The target is a response regulator from an unclassified Butyrivibrio, or possibly one domain of it. The binder is a nanobody, and both chains are numbered sequentially as shown.

Target: MRVLNIEDTPTKHRAIRDVLESCRVTDIDHEMYLDDGVARYKEALAAGNPYDLLITDMWYPPEKGMKEAECGDILVKLADKEHWDVPILVCSNQHYNYQNILGTLYFSENVDWEGQLRKYVEEIKKKK

Starting nanobody: EVQLVESGGGLVQAGGSLRLSCVASGITDDDPLMAWYRQPPGNERDWVATILGSDINYADSVKGRFTVSRDNAKNTLYLQMNSLEPEDTATYYCWDVVNWIWGQGTLVTVSS

Co-folded model of the target and the binder:
Amino acid sequence: MRVLNIEDTPTKHRAIRDVLESCRVTDIDHEMYLDDGVARYKEALAAGNPYDLLITDMWYPPEKGMKEAECGDILVKLADKEHWDVPILVCSNQHYNYQNILGTLYFSENVDWEGQLRKYVEEIKKKK
Amino acid sequence: EVQLVESGGGLVQAGGSLRLSCVASGITDDDPLMAWYRQPPGNERDWVATILGSDINYADSVKGRFTVSRDNAKNTLYLQMNSLEPEDTATYYCWDVVNWIWGQGTLVTVSS
């Protein structure tokens, strides 16, 4: 199972990685910018080795040298526009009604987001 | 190949209005995923708005003052800017997300 995590906060990436590793998911790539994340996704797809899951934060920069923007929204819109088949999880403290995402990870102290992530990973594994 | 050309920038007094245009050539998509960004002098590019069809998201700093629209027949994206403030002074860029193409920008200067 291959996972791509797009977000610019190293400590948040590490927290997500730890949960994925607890599910025996070890093929995990990390990108900090939207352009790099999109390029990584498309390269993997073109090479016949696509990701099984995309995890995106809501706010990170589109390219190196830019301020953070609502790139999770841009990514989801791009995936919808291009008809990507990969499951997408949006990591945020808000709920989103995107029609083309698997769900939202509520990354908050008061929410068992780790349990939510484990549940999604098991659902994806069952379909494989 | 896709090309984007912004226009409509200029000098305007605070409280004024300005409409920017982004004319696209080489686009075959009836409903492109587009965005507006701006770069204040000496600062990083900053997000203004994203549009896909009728789904438009705005940065908090421009909500209620800026409006994005599109004329599909002309392949033109518009940014209507009202109640302009000196903090809106920037070079404004349009962006085609799918093709990853930026325009050259148009300068907006808002004087107090």

The target's site spans two helical stretches, Leu34 to Lys42 and Asp73 to Lys81, and a loop from Pro62 to Glu70. The nanobody meets the helices mainly with its CDRs and the loop mainly with its framework. All structures and binding outcomes here are computed predictions, untested by experiment.

Each trial makes swaps in the reference, the best design so far, beginning with the starting nanobody. Swapped residues always belong to the binder, and their contact partners to the target.

## Trial 1: D29G/L33W

In CDR1, Asp29 forms a salt bridge with the target's Lys81, and Leu33 rests against Lys77 and Leu78. The D29G/L33W form is predicted to grip the target far less tightly. No reliable complex emerges. Glycine gives up the charge pair and tryptophan may crowd the helix, but either could be responsible.

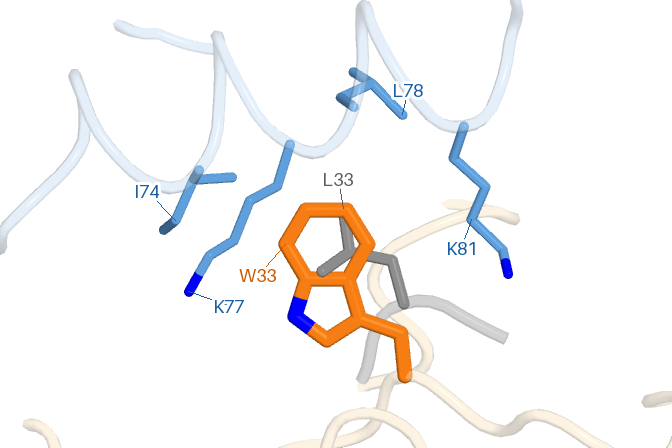
L33W beside Ile74, Lys77, Leu78 and Lys81, with the old side chain gray, the new one orange and target residues blue. Each close-up shows one of several predicted models, with close polar atoms joined by dashes; only those that persist from model to model count as bonds in the text.

## Trial 2: D31G/P32Y

Asp31 of CDR1 has a backbone hydrogen bond with the target's Lys81, which Pro32 only grazes. The predicted outcome of D31G/P32Y is a large loss of binding. The binder finds no convincing placement. Adding a glycine while removing a proline could loosen the loop.

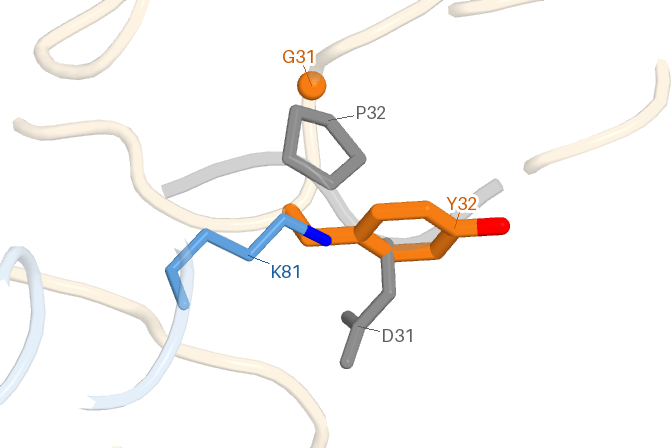
D31G/P32Y near Lys81, with the variant laid onto the reference pose.

## Trial 3: D29Y/D31S/D55E

Asp29 and Asp31 engage the target's Lys81, while Asp55 of CDR2 forms a salt bridge with Lys77. For this binder, D29Y/D31S/D55E is expected to hinder binding severely. The docking becomes uncertain. Glutamate preserves the charge at 55, but CDR1 loses acidic groups that probably suit this lysine-bearing helix.

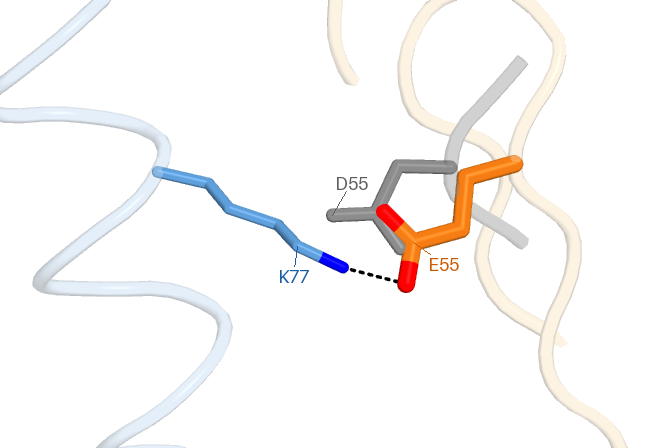
D55E beside Lys77.

## Trial 4: D55S/W100F

Asp55 pairs with the target's Lys77. Trp100, in CDR3, lies against Leu34 and Asp35 and hydrogen-bonds to Glu63. Given D55S/W100F, the model would expect diminished binding.

Ser55 hydrogen-bonds to Lys77 but cannot form a salt bridge. Phe100 keeps Leu34 and Asp35 and adds Val38, yet has no ring nitrogen to offer Glu63. The polar losses may outweigh the packing gained here and elsewhere.

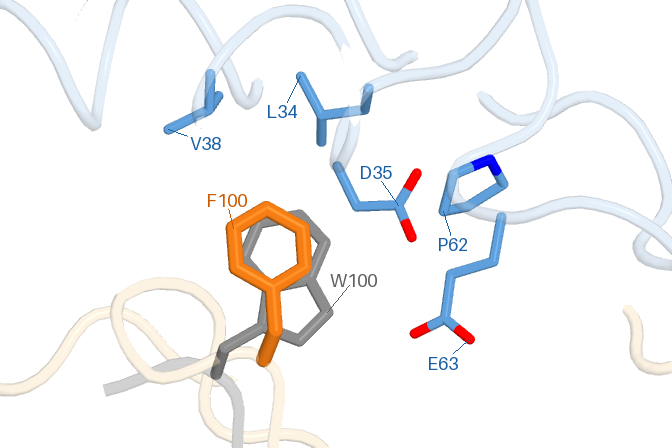
W100F among Leu34, Asp35, Val38, Pro62 and Glu63.

## Trial 5: D31Y/D55N/V97S

Asp31 and Asp55 engage the target's Lys81 and Lys77 respectively, and Val97 of CDR3 touches Ile74. The D31Y/D55N/V97S form has a far weaker predicted grip. Its position cannot be modelled with confidence. Acidic charge and a nonpolar contact are removed together, so the cause remains open.

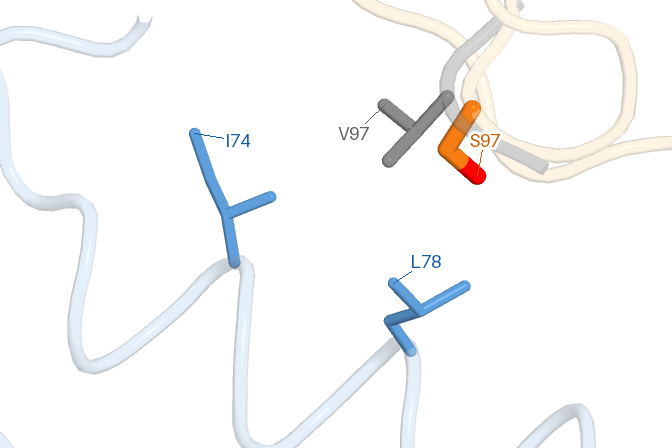
V97S near Ile74 and Leu78, with the variant laid onto the reference pose.

## Trial 6: D55Q/W100L

Asp55 offers its charge to the target's Lys77, and Trp100 spans Leu34, Asp35 and Glu63. The computed outcome of D55Q/W100L is a large loss of binding. No dependable pose remains. Trial 4, which changes the same positions, retains one, perhaps because phenylalanine preserves a flat aromatic face or because serine fits better than glutamine.

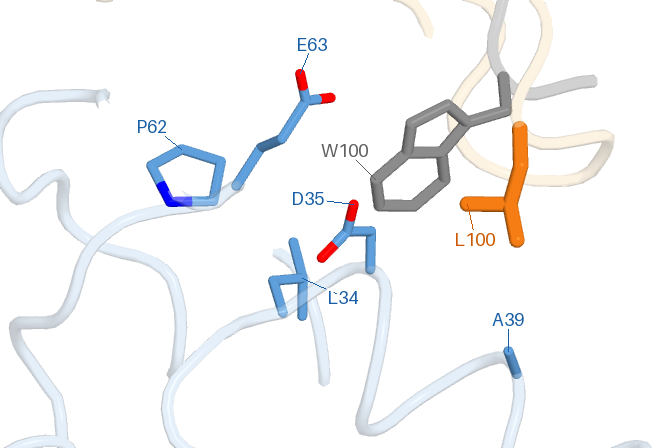
W100L among Leu34, Asp35, Ala39, Pro62 and Glu63.

## Trial 7: D31N/L33R

Asp31 bonds with the target's Lys81, and Leu33 sits on Lys77 and Leu78. D31N/L33R is predicted to hinder binding greatly. The complex is left undefined. Both swaps make CDR1 more positive, which plausibly works against a helix already presenting lysines.

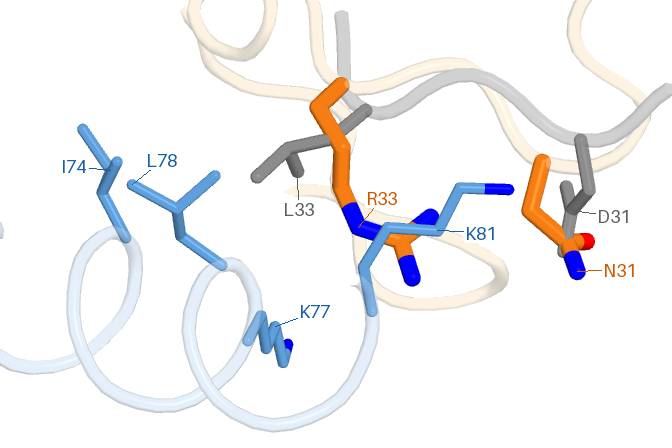
L33R/D31N facing Ile74, Lys77, Leu78 and Lys81.

## Trial 8: D29N/L52E/V98T

Asp29 pairs with the target's Lys81, Leu52 of CDR2 leans on Lys77, and Val98 of CDR3 skims Leu78, Lys81 and Glu82. Given D29N/L52E/V98T, the model would expect poorer binding.

Asn29 holds no lasting contact, and Thr98 stays peripheral. Glu52 lies against Lys77 without forming a salt bridge, so its charge seems to earn little. The binder's Trp47, Asp55 and Val97 also lose packing, suggesting a looser fit despite a new contact from its Trp95 to the target's Pro62.

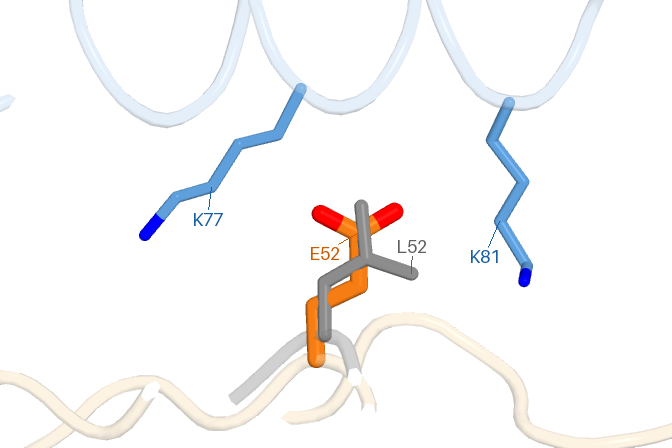
L52E beside Lys77 and Lys81.

## Trial 9: D31A/L33E/T50R

Asp31 meets the target's Lys81, Leu33 covers Lys77 and Leu78, and Thr50 of CDR2 lightly brushes Asp73, Ile74 and Lys77. The D31A/L33E/T50R form is modelled as gripping much less tightly. No credible arrangement is found. Although the new charges have potential partners nearby, burying them against Ile74 and Leu78 could be costly.

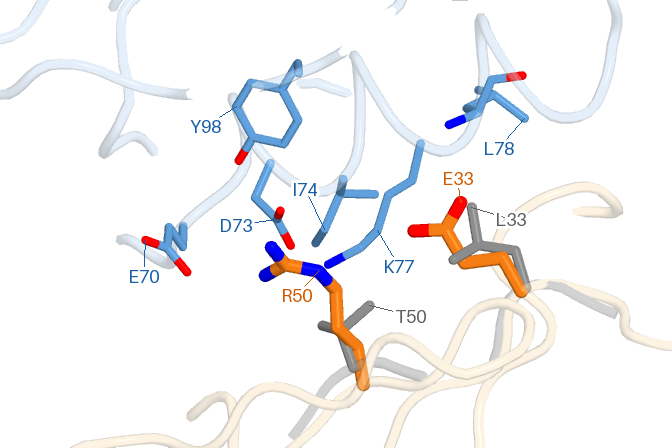
T50R/L33E near Glu70, Asp73, Ile74, Lys77 and Leu78, with the variant laid onto the reference pose.

## Trial 10: L52Q/V98L

Leu52 contacts the target's Lys77, while Val98 sits at the fringe of Leu78, Lys81 and Glu82. The predicted outcome of L52Q/V98L is no real change in binding, and the reference stays.

Gln52 largely withdraws from Lys77, while the longer Leu98 reaches Lys77, Leu78 and Lys81. The binder's Asn99 and Arg45 gain hydrogen bonds to the target's Lys81 and Gly65 respectively, but its Asp31 and Leu33 lose their contacts. CDR3 appears to take over ground from CDR1 in an even trade.

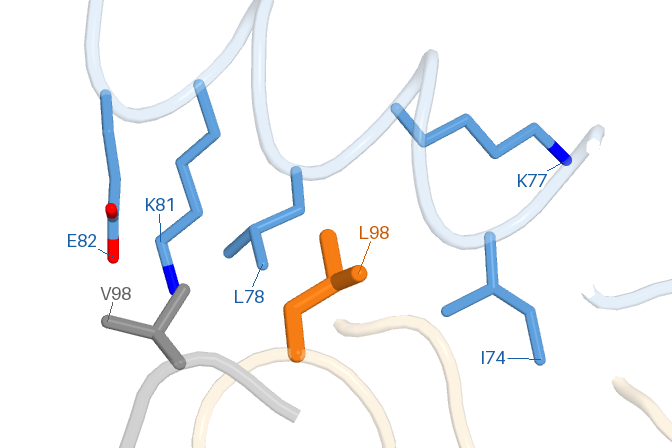
V98L among Ile74, Lys77, Leu78, Lys81 and Glu82.

## Trial 11: D29E/N57R/W95E

Asp29 pairs with the target's Lys81, Asn57 of CDR2 hydrogen-bonds to Lys77, and Trp95 of CDR3 makes only glancing contact with Leu34, Pro62 and Ile74. For this binder, D29E/N57R/W95E is predicted to help binding greatly. The variant becomes the reference.

Glu29 keeps the salt bridge and also lies along Lys81. Arg57 forms salt bridges with Glu70 and Asp73 and a hydrogen bond to the target's Tyr98, while Glu95 has no persistent partner. Reaching that acidic patch may outweigh both the repulsion between Arg57 and Lys77 and the loss of the bonds from the binder's Trp100 and Trp102 to Glu63. No single swap is isolated, however.

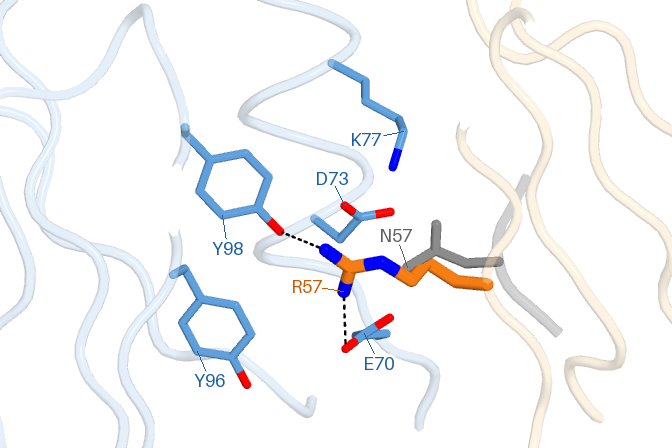
N57R among the target's Glu70, Asp73, Lys77, Tyr96 and Tyr98.

## Trial 12: L33Y/V98L

In the new reference, Leu33 rests on the target's Lys77 and Leu78, and Val98 also touches Leu78. Given L33Y/V98L, the model would expect sharply diminished binding. No trustworthy pose results. Leu98 is tolerated in trial 10, which casts suspicion on Tyr33, but the background differs, and the enlarged side chains may compete for room.

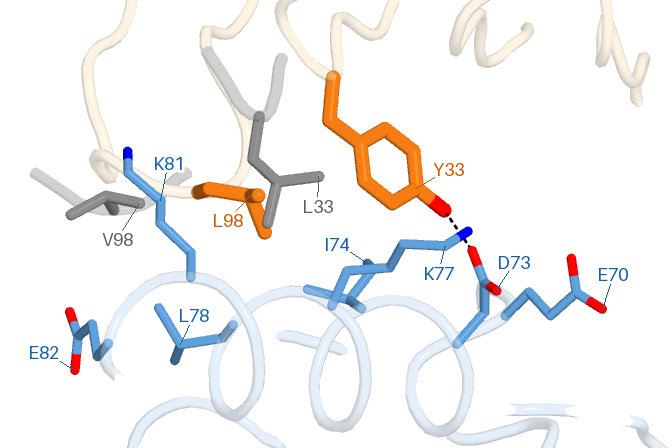
L33Y/V98L along Asp73, Ile74, Lys77, Leu78 and Lys81.

## Trial 13: D31R/T50N

Asp31 retains its backbone bond with the target's Lys81, and Thr50 now sits against Ile74. The D31R/T50N form is expected to hold the target far less tightly. Its placement is unresolved. Arginine brings positive charge toward Lys81, and asparagine offers Ile74 a more polar neighbor; either could be unfavorable.

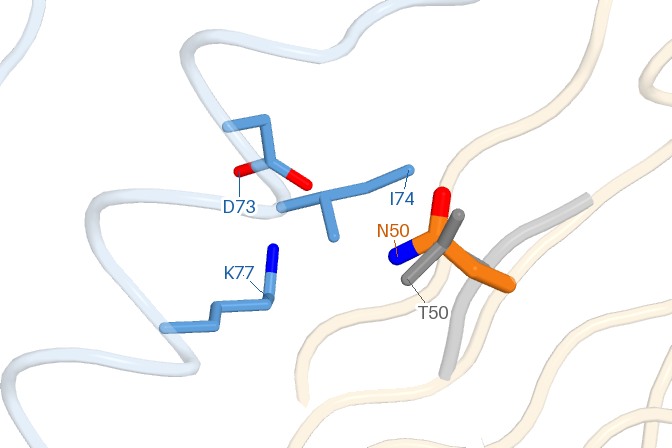
T50N near Asp73, Ile74 and Lys77, with the variant laid onto the reference pose.

## Trial 14: R57N/E95W

Arg57 bridges to the target's Glu70 and Asp73, whereas Glu95 has no stable contact. R57N/E95W restores both starting residues, leaving only D29E. The predicted outcome is a large loss of binding.

Asn57 returns to Lys77, Trp95 meets Pro62, and the binder's Val97 gains contact with Ile74 and Leu78, but the salt bridges from 57 are gone. Glu29 alone therefore does not explain the gain in trial 11. The contacts point toward Arg57, although a benefit from replacing Trp95 cannot be excluded.

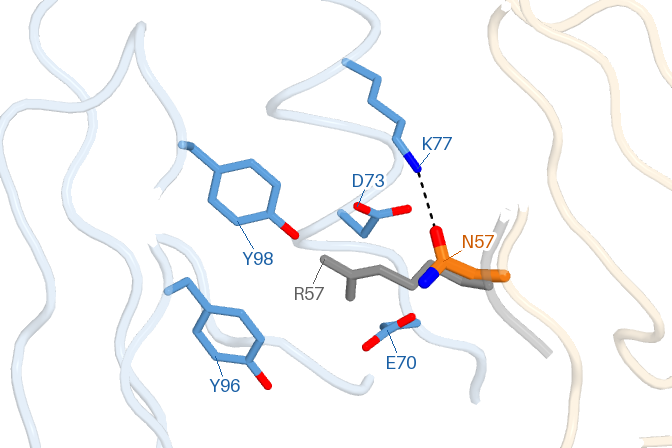
R57N among the target's Glu70, Asp73, Lys77, Tyr96 and Tyr98.

## Trial 15: T50Y/R57W

Thr50 touches the target's Ile74. Arg57 pairs with Glu70 and Asp73, close to the like charge of Lys77. T50Y/R57W is predicted to help binding, and this variant becomes the reference.

The pose shifts. Tyr50 lies against Pro62 and Ile74 and hydrogen-bonds to Glu63. Trp57 covers Asp73, Ile74 and Lys77 and hydrogen-bonds to Asp73. The binder's Arg45 and Asp46 gain bonds to the target loop's backbone, while its Glu29 and Asp31 lose their bonds with Lys81.

Positive charge at 57 thus appears dispensable. The rings probably succeed by combining broad packing with hydrogen-bond donation while removing the repulsion with Lys77, though their separate shares are unknown.

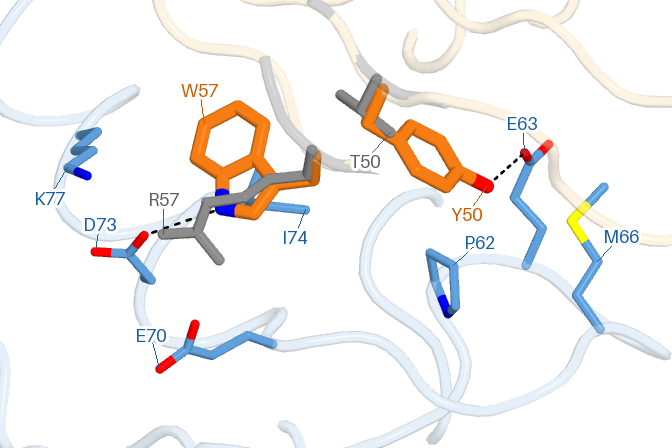
R57W/T50Y among Pro62, Glu63, Asp73, Ile74 and Lys77, with the old binder laid onto the new pose.

## Trial 16: Y50L/L52F/E95A

Tyr50 engages the target's Pro62, Glu63 and Ile74, Leu52 lies across Lys77, Leu78 and Lys81, and Glu95 sits near the like-charged Glu63. Given Y50L/L52F/E95A, the model would expect greatly diminished binding. No well-defined complex survives. Any relief from removing Glu95's charge is apparently insufficient, perhaps because leucine lacks tyrosine's reach and hydroxyl, or because phenylalanine crowds the helix.

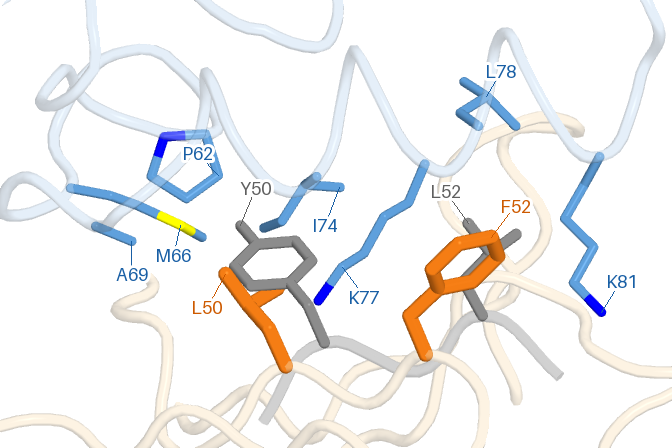
L52F/Y50L near Pro62, Met66, Ile74, Lys77, Leu78 and Lys81.

## What the predictions favor

The best design comes from trial 15 and carries D29E/T50Y/N57W/W95E relative to the start. Its interface is modelled confidently, and its predicted binding is far better than the starting nanobody's.

Final nanobody: EVQLVESGGGLVQAGGSLRLSCVASGITEDDPLMAWYRQPPGNERDWVAYILGSDIWYADSVKGRFTVSRDNAKNTLYLQMNSLEPEDTATYYCEDVVNWIWGQGTLVTVSS

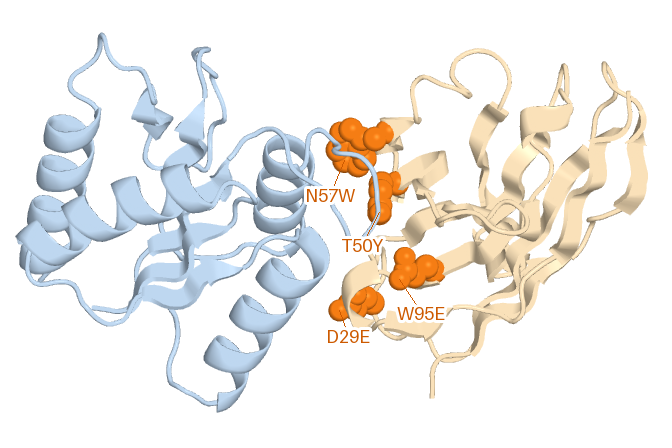
The final complex, with the target pale blue, the binder pale orange and side chains that differ from the start as orange spheres.

The predictions favor aromatic hydrogen-bond donors at binder positions 50 and 57, which flank the target's Ile74 and reach Glu63 and Asp73. Arginine at 57 is a plausible second choice. Leucines at 33 and 52 supply nonpolar contact along the same helix. In CDR3, the binder's Val98 meets the target's Val38, and its Trp100 covers Asp35 and Ala39 while hydrogen-bonding to Asp35.

The binder's framework carries the target loop. Tyr37 and Trp47 offer rings to Met66, Arg45 and Trp47 bond to the loop's backbone, and Asp46 pairs with Lys67. These binder positions go unvaried, so their importance is inferred from contacts alone. Glu29 and Glu95 have no demonstrated benefit of their own, and Glu95 remains near a like charge.

The predictions disfavor variants that put aromatic or charged residues at 33, shrink Trp100, or replace Asp31 or Asp55, even though neither aspartate is among the final contacts. Each such swap comes with others, so these are cautions about combinations. Overall, this target appears to want broad packing around Ile74, hydrogen-bond donors for the neighboring acids, and little positive charge facing Lys77 and Lys81.